Mutating an antibody Fv against a MarR family regulator

The target was a MarR family winged helix-turn-helix transcriptional regulator from Bacillales.

Target sequence: MNEEPFFQQFITFTASVYQLKHALTNDLRPNDLTPIQYSILEYVSINQPVILSEISDCLQISLPNTSRELKKLTKKNLIMKFTDEKNRRKQFISLSDEGKG

Starting Fv, numbered sequentially along each chain: VH: DVQLQESGPSLVKPSQTLSLTCSVTGDPRRIFLLSWIRKFPGNRLEYMGYVNKFGNPKYNPSLKSRISITRDTSKNQYYLDLNSVTTEDTATYYCANGPRGYWGQGTLVTVSA VL: DIVLTQSPATLSVTPGNSVSLSCRASQSIDSGLHWYQQKSHESPRLLIKAAIFRLSGIPSRFSGSGSGTDFTLSINSVETEDFGMYFCQQIISSNRTFGGGTKLEIK

Modelled complex:
């Protein structure tokens, strides 16, 4: 059973308020964020650098869904992926410069 | 920043439930995951489990039948309940947010008759 | 469960010399490893996250390396305050297991 109803409602509300605040104050961002994307971005902003499986586990979102949402956030230029030069198959996730604003 | 502090009894009798509280001060919004860890005599650390920001827990399988980790967002408190304790549960108990390196000071709990 | 094996169990060193501590995982954990220091009567202190990233405030003599199954914590020019226990922890699974620890002690 998925045990997320009340806390996901809080995340959804918070993300909606954030979007409305920016629209009303001319702090307009070109990116609309879903509640899950906002949660991922918030996690990364606090805990970066992080790895994909860490995000998936902490937010209890499947690995495929987490990967898909990270791709969307990368296309929105809010996060970036980088590698260790000694092991290019291992990717780390941090905020982009735009994602920090 | 965030400060964590464990509280609860220091002595528990076998077969009883061990109940501990982790109180959070500072900025609790920085905690996505609150873990409970214990250190046995002999310096062995055991991960017990966590509860995430949404109230969903995950437990060490060896403890799953006896453990409950919960939270009260209105009080900024997290709770550990460990049922049916034995002397083997004697340990120092910590609450922690591992990714950011925040740990409480730990509380020694002794299980003895 | 993912088992982490730390070696050696005890490492005796003269201050000023350099050491390396090993952590080996029973299966690949990518870069999902944290390193902690615990001195007597203190809580664990996070030194290195995600195998290679030193936390702010941690001396530069500490460094982490490795990925997959083999990980190393290196301490260049050990200082007297560095003696104590060192633990690795994997964070790729929900049961975030610890290694058995390495005791770093004065030779």
């Amino acid at each position: 059973m998925n045990e997320e109803p009340f806390f996901q409602q809080f995340i959804t509300f918070t993300a909606s308020v954030y979007q409305l605040k920016h629209a009303l104050t001319n702090d307009l961002r070109p990116n609309d964020l879903t509640p899950i994307q906002y949660s991922i971005l918030e996690y990364v902003s606090i805990n970066q650098p992080v790895i994909l499986s860490e995000i998936s586990d902490c937010l209890q979102i499947s690995l495929p869904n987490t990967s898909r949402e990270l791709k969307k956030l990368t296309k929105k230029n809010l996060i970036m992926k980088f590698t260790d030069e000694k092991n290019r198959r291992k990717q780390f996730i941090s905020l982009s410069d735009e994602g920090k604003g | 920043d965030v400060q964590l502090q464990e509280s609860g009894p220091s002595l528990v009798k076998p077969s009883q439930t061990l109940s501990l509280t982790c109180s959070v001060t500072g900025d609790p919004r920085r905690i996505f995951l609150l873990s409970w860890i214990r250190k046995f005599p002999g310096n062995r650390l055991e991960y017990m489990g966590y509860v995430n920001k949404f109230g969903n827990p995950k437990y060490n399988p060896s403890l799953k039948s006896r453990i409950s980790i919960t939270r009260d967002t209105s009080k900024n408190q997290y709770y550990l309940d460990l049922n049916s304790v034995t002397t083997e549960d004697t340990a120092t108990y910590y609450c922690a947010n591992g990714p950011r390196g925040y740990w409480g000071q730990g509380t020694l709990v002794t299980v003895s008759a | 469960d993912i088992v982490l094996t730390q070696s050696p169990a005890t490492l005796s060193v003269t201050p000023g010399n350099s050491v390396s501590l090993s952590c080996r995982a029973s299966q690949s954990i990518d870069s999902g490893l944290h390193w902690y220091q615990q001195k007597s009567h203190e809580s664990p202190r996070l030194l290195i996250k995600a195998a290679i990233f030193r936390l702010s405030g941690i001396p530069s003599r500490f460094s982490g390396s490795g990925s997959g199954t083999d990980f190393t914590l290196s301490i260049n020019s050990v200082e007297t305050e560095d003696f104590g226990m060192y633990f690795c922890q994997q964070i790729i699974s929900s049961n975030r297991t610890f290694g058995g620890g390495t005791k770093l002690e004065i030779k």

All structures and effects on binding reported here came from computation, not experiment.

Trial 1. The heavy-chain Phe54Met/light-chain Lys49Arg variant was predicted to bind more weakly than its parent, the starting design. Framework Arg49 kept the hydrogen bond to the target's Asn47 backbone, adding one to the Pro49 backbone and a salt bridge to Glu54. In CDR-H2, however, Met54 only grazed target Leu59, where phenylalanine had packed. Losing the ring may have outweighed the polar gains.

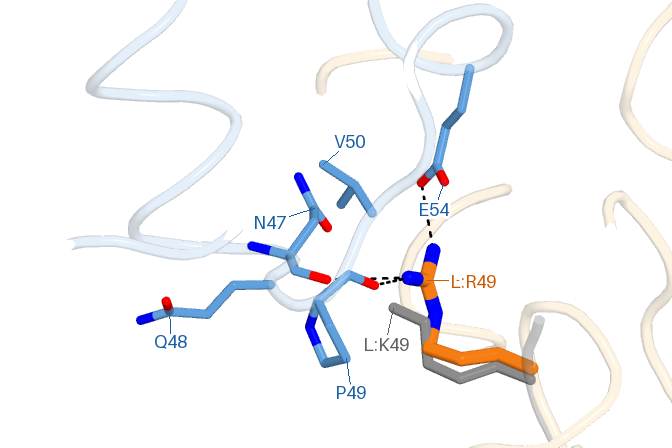
Light-chain Lys49Arg near target Asn47, Pro49 and Glu54, with the old side chain gray, the new one orange and target residues blue. These views use one predicted model apiece and draw its polar contacts as dashes; the description keeps to bonds found in a majority of the models.

Trial 2. Under heavy-chain Asn56Leu/light-chain Ile92Tyr, predicted binding was better. Leu56 in CDR-H2 retained its backbone hydrogen bond to target Gln60 and now packed against that loop residue too. Tyr92 in CDR-L3 rested on target Ser53, which isoleucine had scarcely reached. The added packing plausibly offset a lost hydrogen bond from light-chain Ser94 to target Asp57. This variant became the parent.

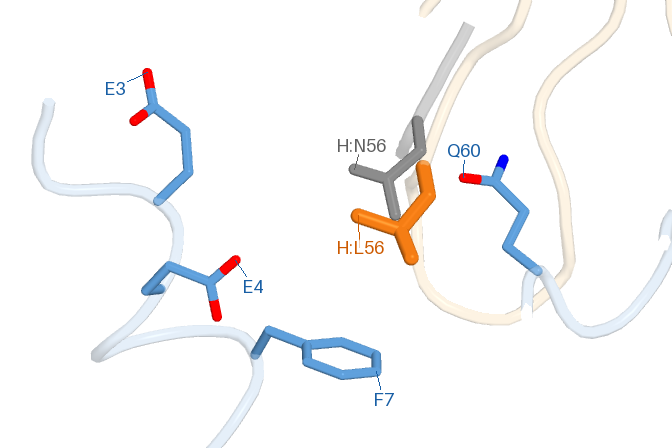
Heavy-chain Asn56Leu near target Phe7 and Gln60.

Trial 3. Introduced into the binder, heavy-chain Phe32Ile/Pro99Tyr compromised the modelled affinity. Ile32 in CDR-H1 still covered the target's helical Glu42, Tyr43 and Ile46. In CDR-H3, Tyr99 traded proline's contacts with target Tyr43 and Asn47 for Ile46, and neighboring Arg100 lost its hydrogen bond to the target's Ile46 backbone. Removing proline may have disturbed the loop's shape.

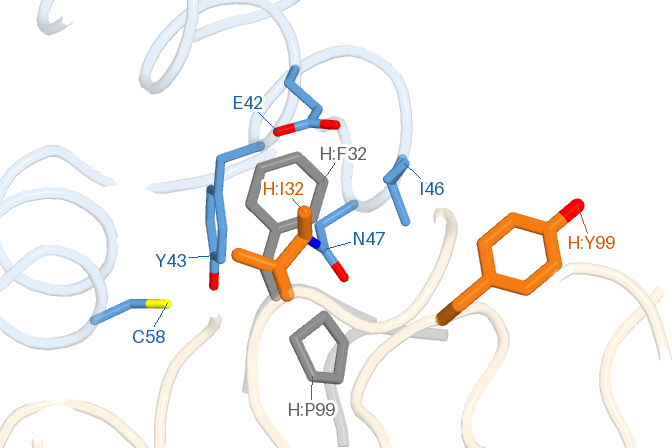
Heavy-chain Phe32Ile/Pro99Tyr near target Tyr43, Ile46 and Asn47, with the old binder laid onto the new pose.

Trial 4. For heavy-chain Lys58Arg/light-chain Arg96Lys, the computed affinity was improved. Both mutations preserved a positive charge: Arg58 in CDR-H2 packed against target Gln60 as lysine had, and Lys96 in CDR-L3 kept the salt bridge to target Asp57. These contacts did not explain the gain. Both mutations were carried forward.

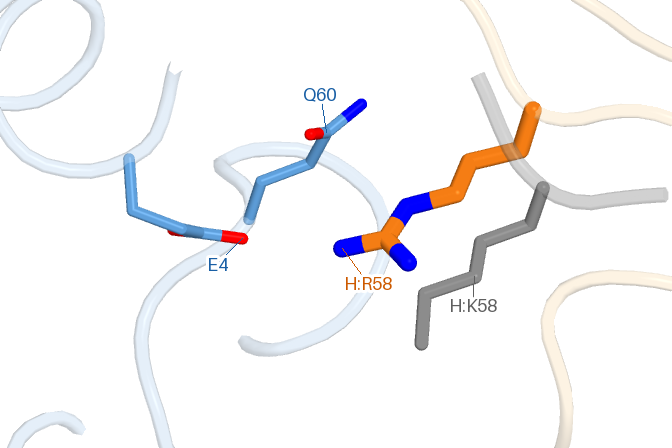
Heavy-chain Lys58Arg near target Glu4 and Gln60.

Trial 5. In silico, the affinity of heavy-chain Pro57Tyr/light-chain Gly32Arg declined sharply relative to the parent. Pro57 in CDR-H2 had lain at the edge of target Gln60, and Gly32 in CDR-L1 had just brushed target Ile51. The variant could not be placed reliably on the target. Either large side chain might have lacked room.

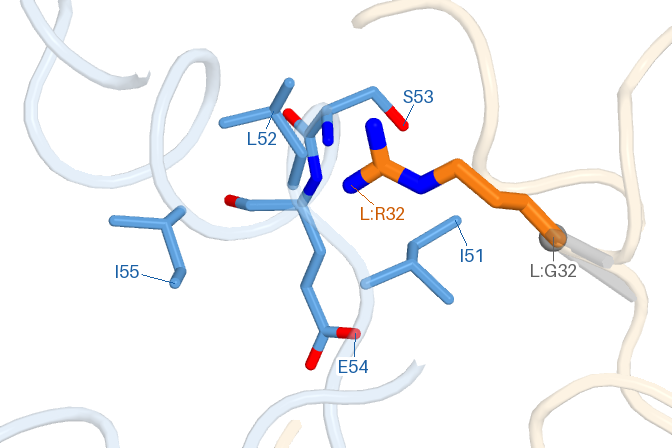
Light-chain Gly32Arg near target Ile51, Ser53 and Glu54, with the variant laid onto the earlier design's pose.

Trial 6. The light-chain Gly32Met/Ala51Tyr variant, set against the parent, was predicted to be a far weaker binder. The original small residues had made only glancing contact, Gly32 with target Ile51 and CDR-L2 Ala51 with target Lys90. Again no trustworthy pose emerged, suggesting that slight contact did not mean space to fill.

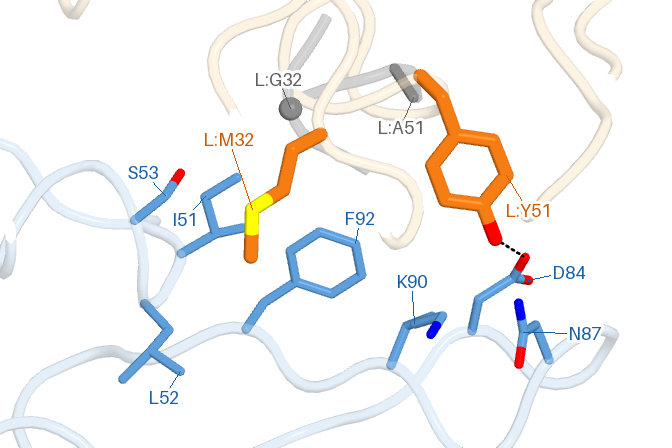
Light-chain Gly32Met/Ala51Tyr near target Ile51, Lys90 and Phe92.

Trial 7. The light-chain Gly32Arg/Phe53Met variant was modelled as a much weaker binder than the parent, and its placement was uncertain. Phe53 in CDR-L2 had packed against target Pro49 and the strand residues Phe82 and Phe92, a patch well suited to an aromatic ring. Its loss could have hurt, but the recurring replacement of Gly32 was also a likely cause.

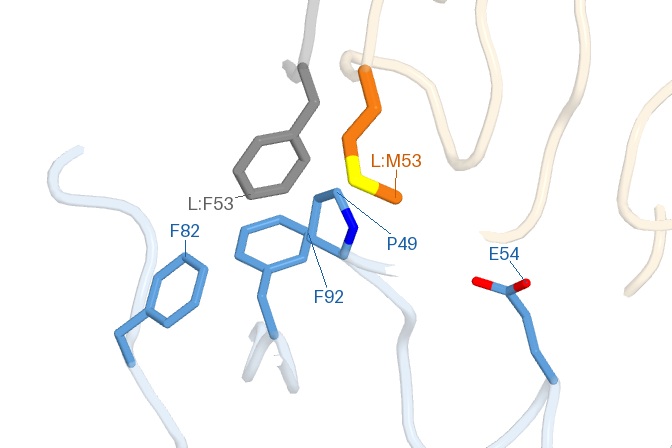
Light-chain Phe53Met near target Pro49, Phe82 and Phe92.

Trial 8. Under heavy-chain Phe32Thr/light-chain Ser94Asp, predicted binding was essentially unaffected. Thr32 kept target Tyr43 and Ile46, let go of Glu42, Cys58 and Leu59, and hydrogen-bonded to Asn47, perhaps in compensation. Asp94 in CDR-L3 brought a like charge close to target Asp57, which serine had hardly touched, without evident net cost. The parent was retained.

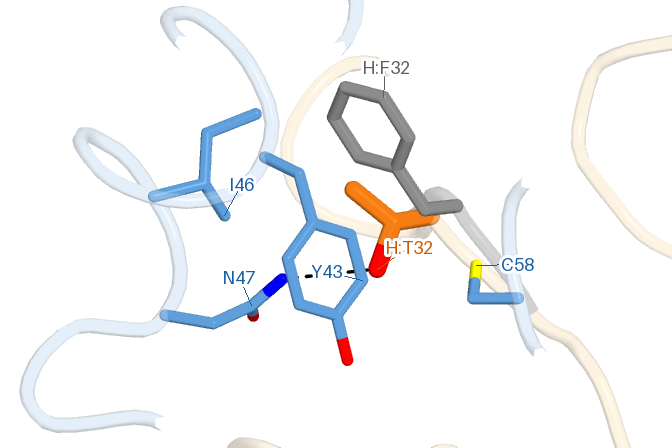
Heavy-chain Phe32Thr near target Tyr43, Ile46 and Asn47, with the old binder laid onto the new pose.

Trial 9. Heavy-chain Phe32Pro/light-chain Lys49His gave a reduced computed affinity. Of phenylalanine's broad footprint, Pro32 kept only target Tyr43, with no hydrogen bond like threonine's to make up the difference. His49 packed against target Pro49 but lost lysine's hydrogen bond to the Asn47 backbone. Either loss could have contributed.

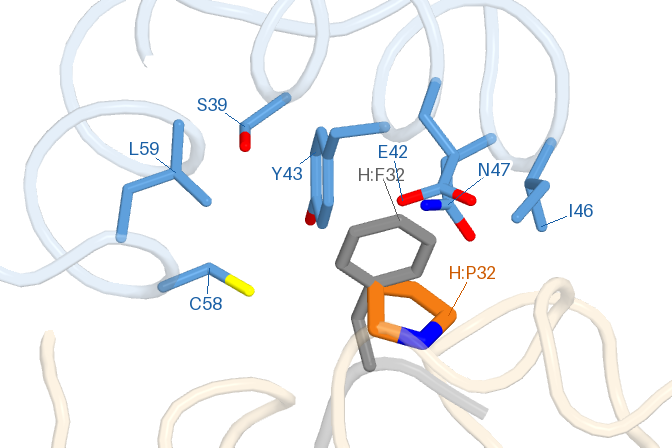
Heavy-chain Phe32Pro near target Glu42, Tyr43, Ile46 and Leu59.

Trial 10. For light-chain Gly32Leu/Lys49Asn, the predicted affinity was severely compromised. Leu32 reached target Ser53 and Leu63, while Asn49 gave up the bond to the target's Asn47 backbone and settled against Ile51. The pose shifted, and heavy-chain Tyr50 lost its hydrogen bonds to target Asp57. Bulk in place of glycine may have pushed the binder out of register.

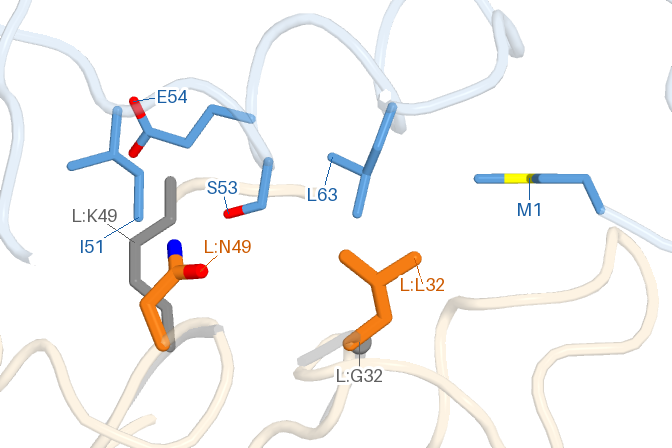
Light-chain Gly32Leu/Lys49Asn near target Ile51, Ser53 and Leu63, with the old binder laid onto the new pose.

Trial 11. In silico, the affinity of heavy-chain Leu56Asn/light-chain Tyr92Arg was on par with the parent's. The restored Asn56 lost leucine's packing on target Phe7 and Gln60 but kept the backbone hydrogen bond to Gln60. Arg92 lay against target Ser53 as tyrosine had. Leucine thus seemed dispensable in this pairing, and a long side chain could apparently stand in for the tyrosine ring. Neither mutation was kept.

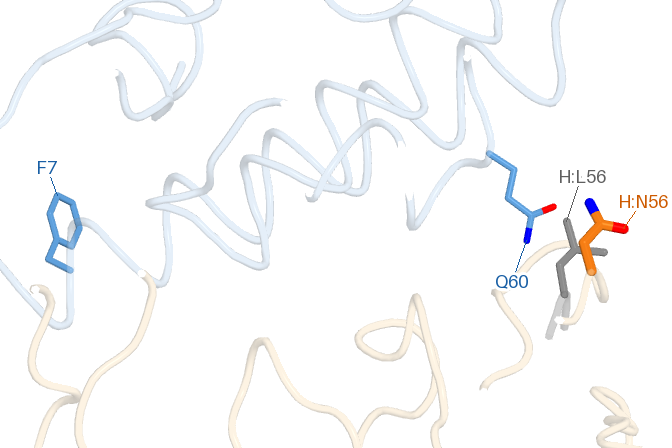
Heavy-chain Leu56Asn near target Phe7 and Gln60.

Trial 12. The heavy-chain Phe32Tyr/Tyr50Asn variant, set against the parent, was predicted to be an equivalent binder. Tyr32 preserved the ring's packing and added a hydrogen bond to target Glu42. Asn50 in CDR-H2 made no stable contact, whereas tyrosine had packed on target Asp57 and bonded to its side chain and backbone. Heavy-chain Arg58 formed a salt bridge to that aspartate, so gains and losses may have cancelled. The parent stayed.

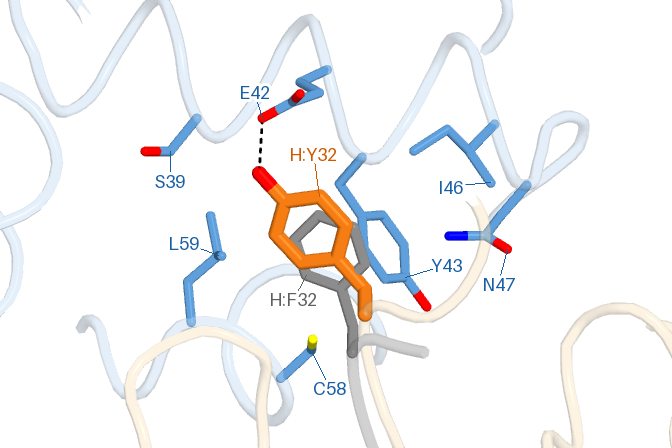
Heavy-chain Phe32Tyr near target Glu42, Tyr43 and Ile46.

Trial 13. The heavy-chain Phe54Leu/light-chain Tyr92His variant was a weaker binder than the parent in the model. Phe54 by then lay against target Phe10, Ile11 and Thr14; Leu54 kept only Phe10 of these and picked up Leu59. His92 fell almost out of reach of target Ser53, and heavy-chain Tyr50 lost its bond to the target's Asp57 backbone. Both smaller side chains probably filled their sites less well.

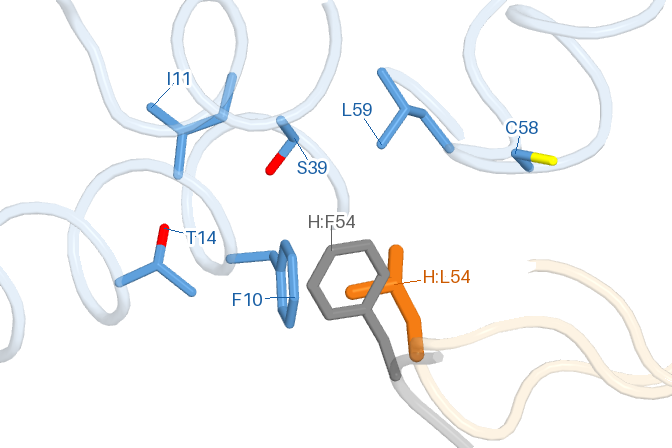
Heavy-chain Phe54Leu near target Phe10, Ile11, Thr14 and Leu59.

Trial 14. Under heavy-chain Phe54Trp/light-chain Ile52Phe, modelled binding was about the same. Trp54 held target Phe10, Ile11 and Thr14 and extended to Ser39 and Leu59. Phe52 in CDR-L2 covered target Asp84 and Phe92, just as isoleucine had. Both sites accommodated larger hydrophobic groups, but the pair brought no net gain and was not adopted.

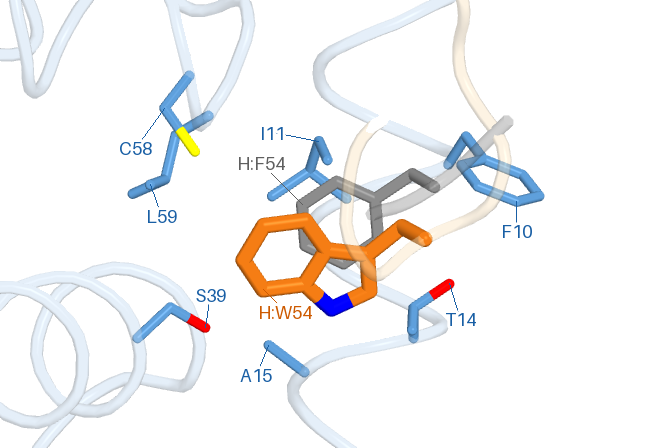
Heavy-chain Phe54Trp near target Phe10, Ile11, Thr14, Ser39 and Leu59.

Trial 15. Introduced into the binder, heavy-chain Arg30Val/Phe54Tyr conserved the predicted affinity. Val30 in CDR-H1 packed on target Ile46, which arginine had only skimmed. Tyr54 left phenylalanine's contacts to pack on target Ala15 and hydrogen-bond to Ser39. Heavy-chain position 54 therefore appeared to accept various aromatic rings. The parent was unchanged.

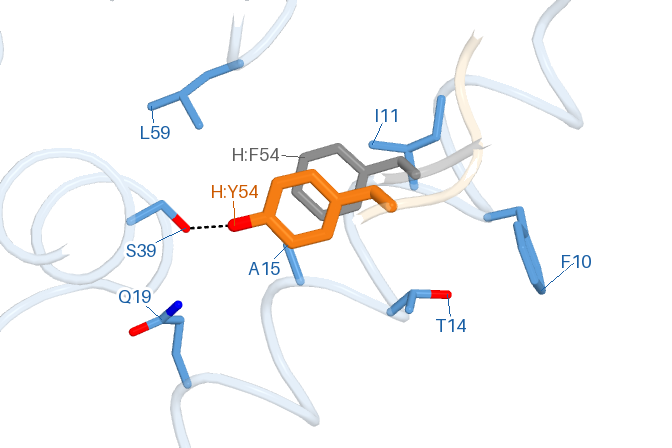
Heavy-chain Phe54Tyr near target Phe10, Ala15 and Ser39.

Trial 16. For heavy-chain Tyr50Asp/light-chain Tyr92Leu, the computed affinity was greatly compromised. Asp50 lost tyrosine's hold on target Asp57, Leu92 scarcely met target Ser53, and heavy-chain Phe54 came away from target Phe10 and Ile11. Heavy-chain Arg58 again engaged target Asp57. Since neutral Asn50 had been tolerated, charge repulsion was a plausible cause, although Leu92 or the absence of heavy-chain Tyr32 could also have mattered.

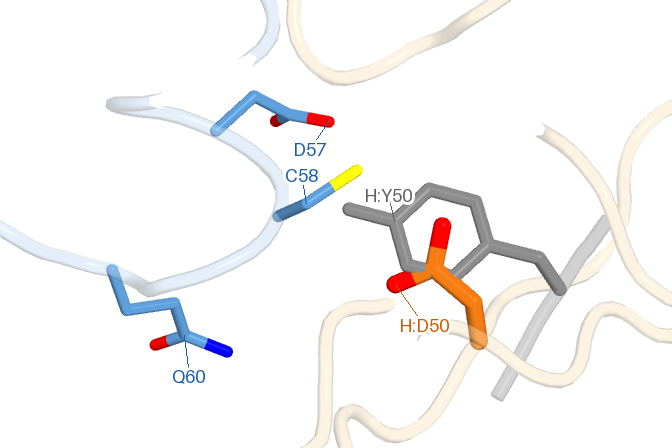
Heavy-chain Tyr50Asp near target Asp57, Cys58 and Gln60.

Trial 17. In silico, the affinity of heavy-chain Leu33Val/Pro57Thr improved over the parent's. Val33 in CDR-H1 maintained packing on target Cys58. Thr57 made a backbone hydrogen bond to target Gln60 while heavy-chain Leu56 lost its own, and light-chain Tyr92 gained one to target Ser53. Replacing proline frees a backbone amide and loosens a loop, which may have helped, though neither mutation was tested alone. This variant became the parent.

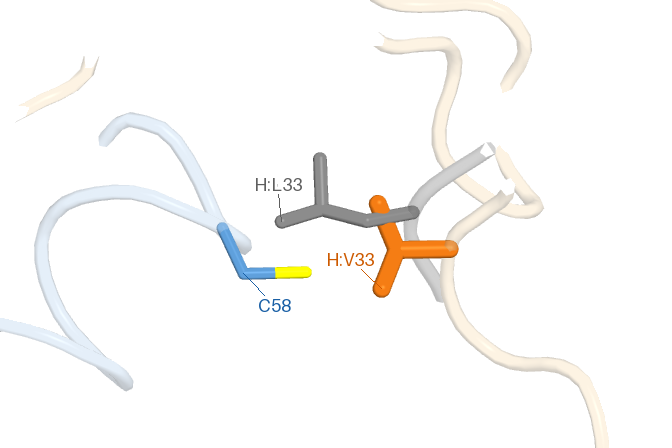
Heavy-chain Leu33Val near target Cys58.

Trial 18. The heavy-chain Asn52Val/light-chain Ser31Arg variant, set against the parent, was predicted to be a weaker binder. Arg31 in CDR-L1 stayed on target Phe92, adding a salt bridge to Asp84 and a hydrogen bond to Gln91. Val52 in CDR-H2 packed on target Cys58 but could not reproduce asparagine's hydrogen bond to its backbone. Heavy-chain Val33 and Thr57 also lost their target contacts. These losses seemingly outweighed arginine's additions.

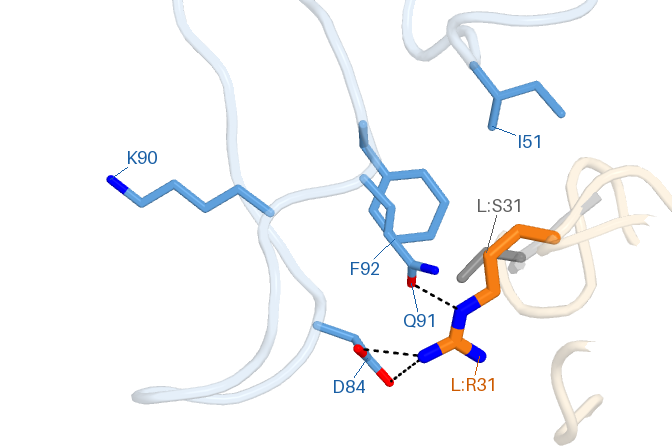
Light-chain Ser31Arg near target Asp84, Gln91 and Phe92.

The best design came from trial 17 and carried heavy-chain Leu33Val/Asn56Leu/Pro57Thr/Lys58Arg and light-chain Ile92Tyr/Arg96Lys. It was predicted to bind far better than the starting design, with a confidently modelled interface.

Final sequence: VH: DVQLQESGPSLVKPSQTLSLTCSVTGDPRRIFVLSWIRKFPGNRLEYMGYVNKFGLTRYNPSLKSRISITRDTSKNQYYLDLNSVTTEDTATYYCANGPRGYWGQGTLVTVSA VL: DIVLTQSPATLSVTPGNSVSLSCRASQSIDSGLHWYQQKSHESPRLLIKAAIFRLSGIPSRFSGSGSGTDFTLSINSVETEDFGMYFCQQIYSSNKTFGGGTKLEIK

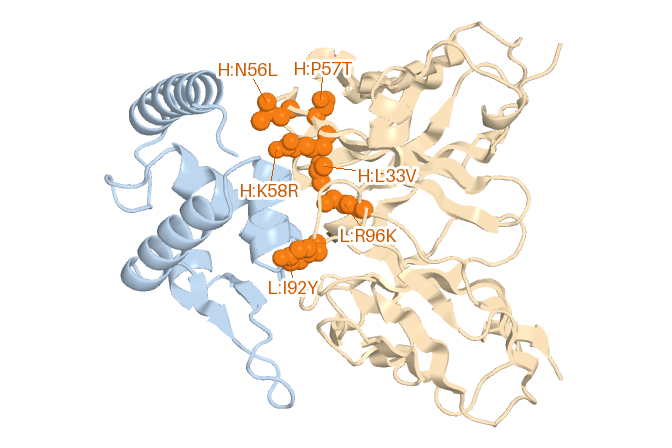
The final complex, with the target pale blue, the binder pale orange and side chains that differ from the start shown as orange spheres.

Because mutations came in pairs, preferences at single positions remained inferences. On the heavy chain, the predictions favored an aromatic residue at 54, near target Phe10, and a ring at 32 across target Glu42, Tyr43, Cys58 and Leu59, although threonine was tolerated there. Val33 against target Cys58, and Leu56, Thr57 and Arg58 around target Gln60, all arrived with predicted gains. Heavy-chain Tyr50 and light-chain Lys96 met target Asp57 with hydrogen bonds and positive charge, and heavy-chain Lys53 paired with target Glu42. The best design also retained hydrogen-bond donors for the target backbone: heavy-chain Asn52 to Cys58, heavy-chain Arg100 to Ile46, and light-chain Lys49 to Asn47.

Elsewhere on the light chain, the predictions favored hydrophobic residues at 52 and 53 over the target's Phe82 and Phe92 patch, and a side chain at 92 long enough to reach target Ser53, as tyrosine and arginine were. They weighed against methionine or leucine at heavy-chain 54, proline at heavy-chain 32, aspartate at heavy-chain 50, and replacing heavy-chain Asn52, heavy-chain Pro99 or light-chain Lys49. Above all, they favored leaving light-chain Gly32 alone, since every variant with a larger residue there was predicted to bind far worse.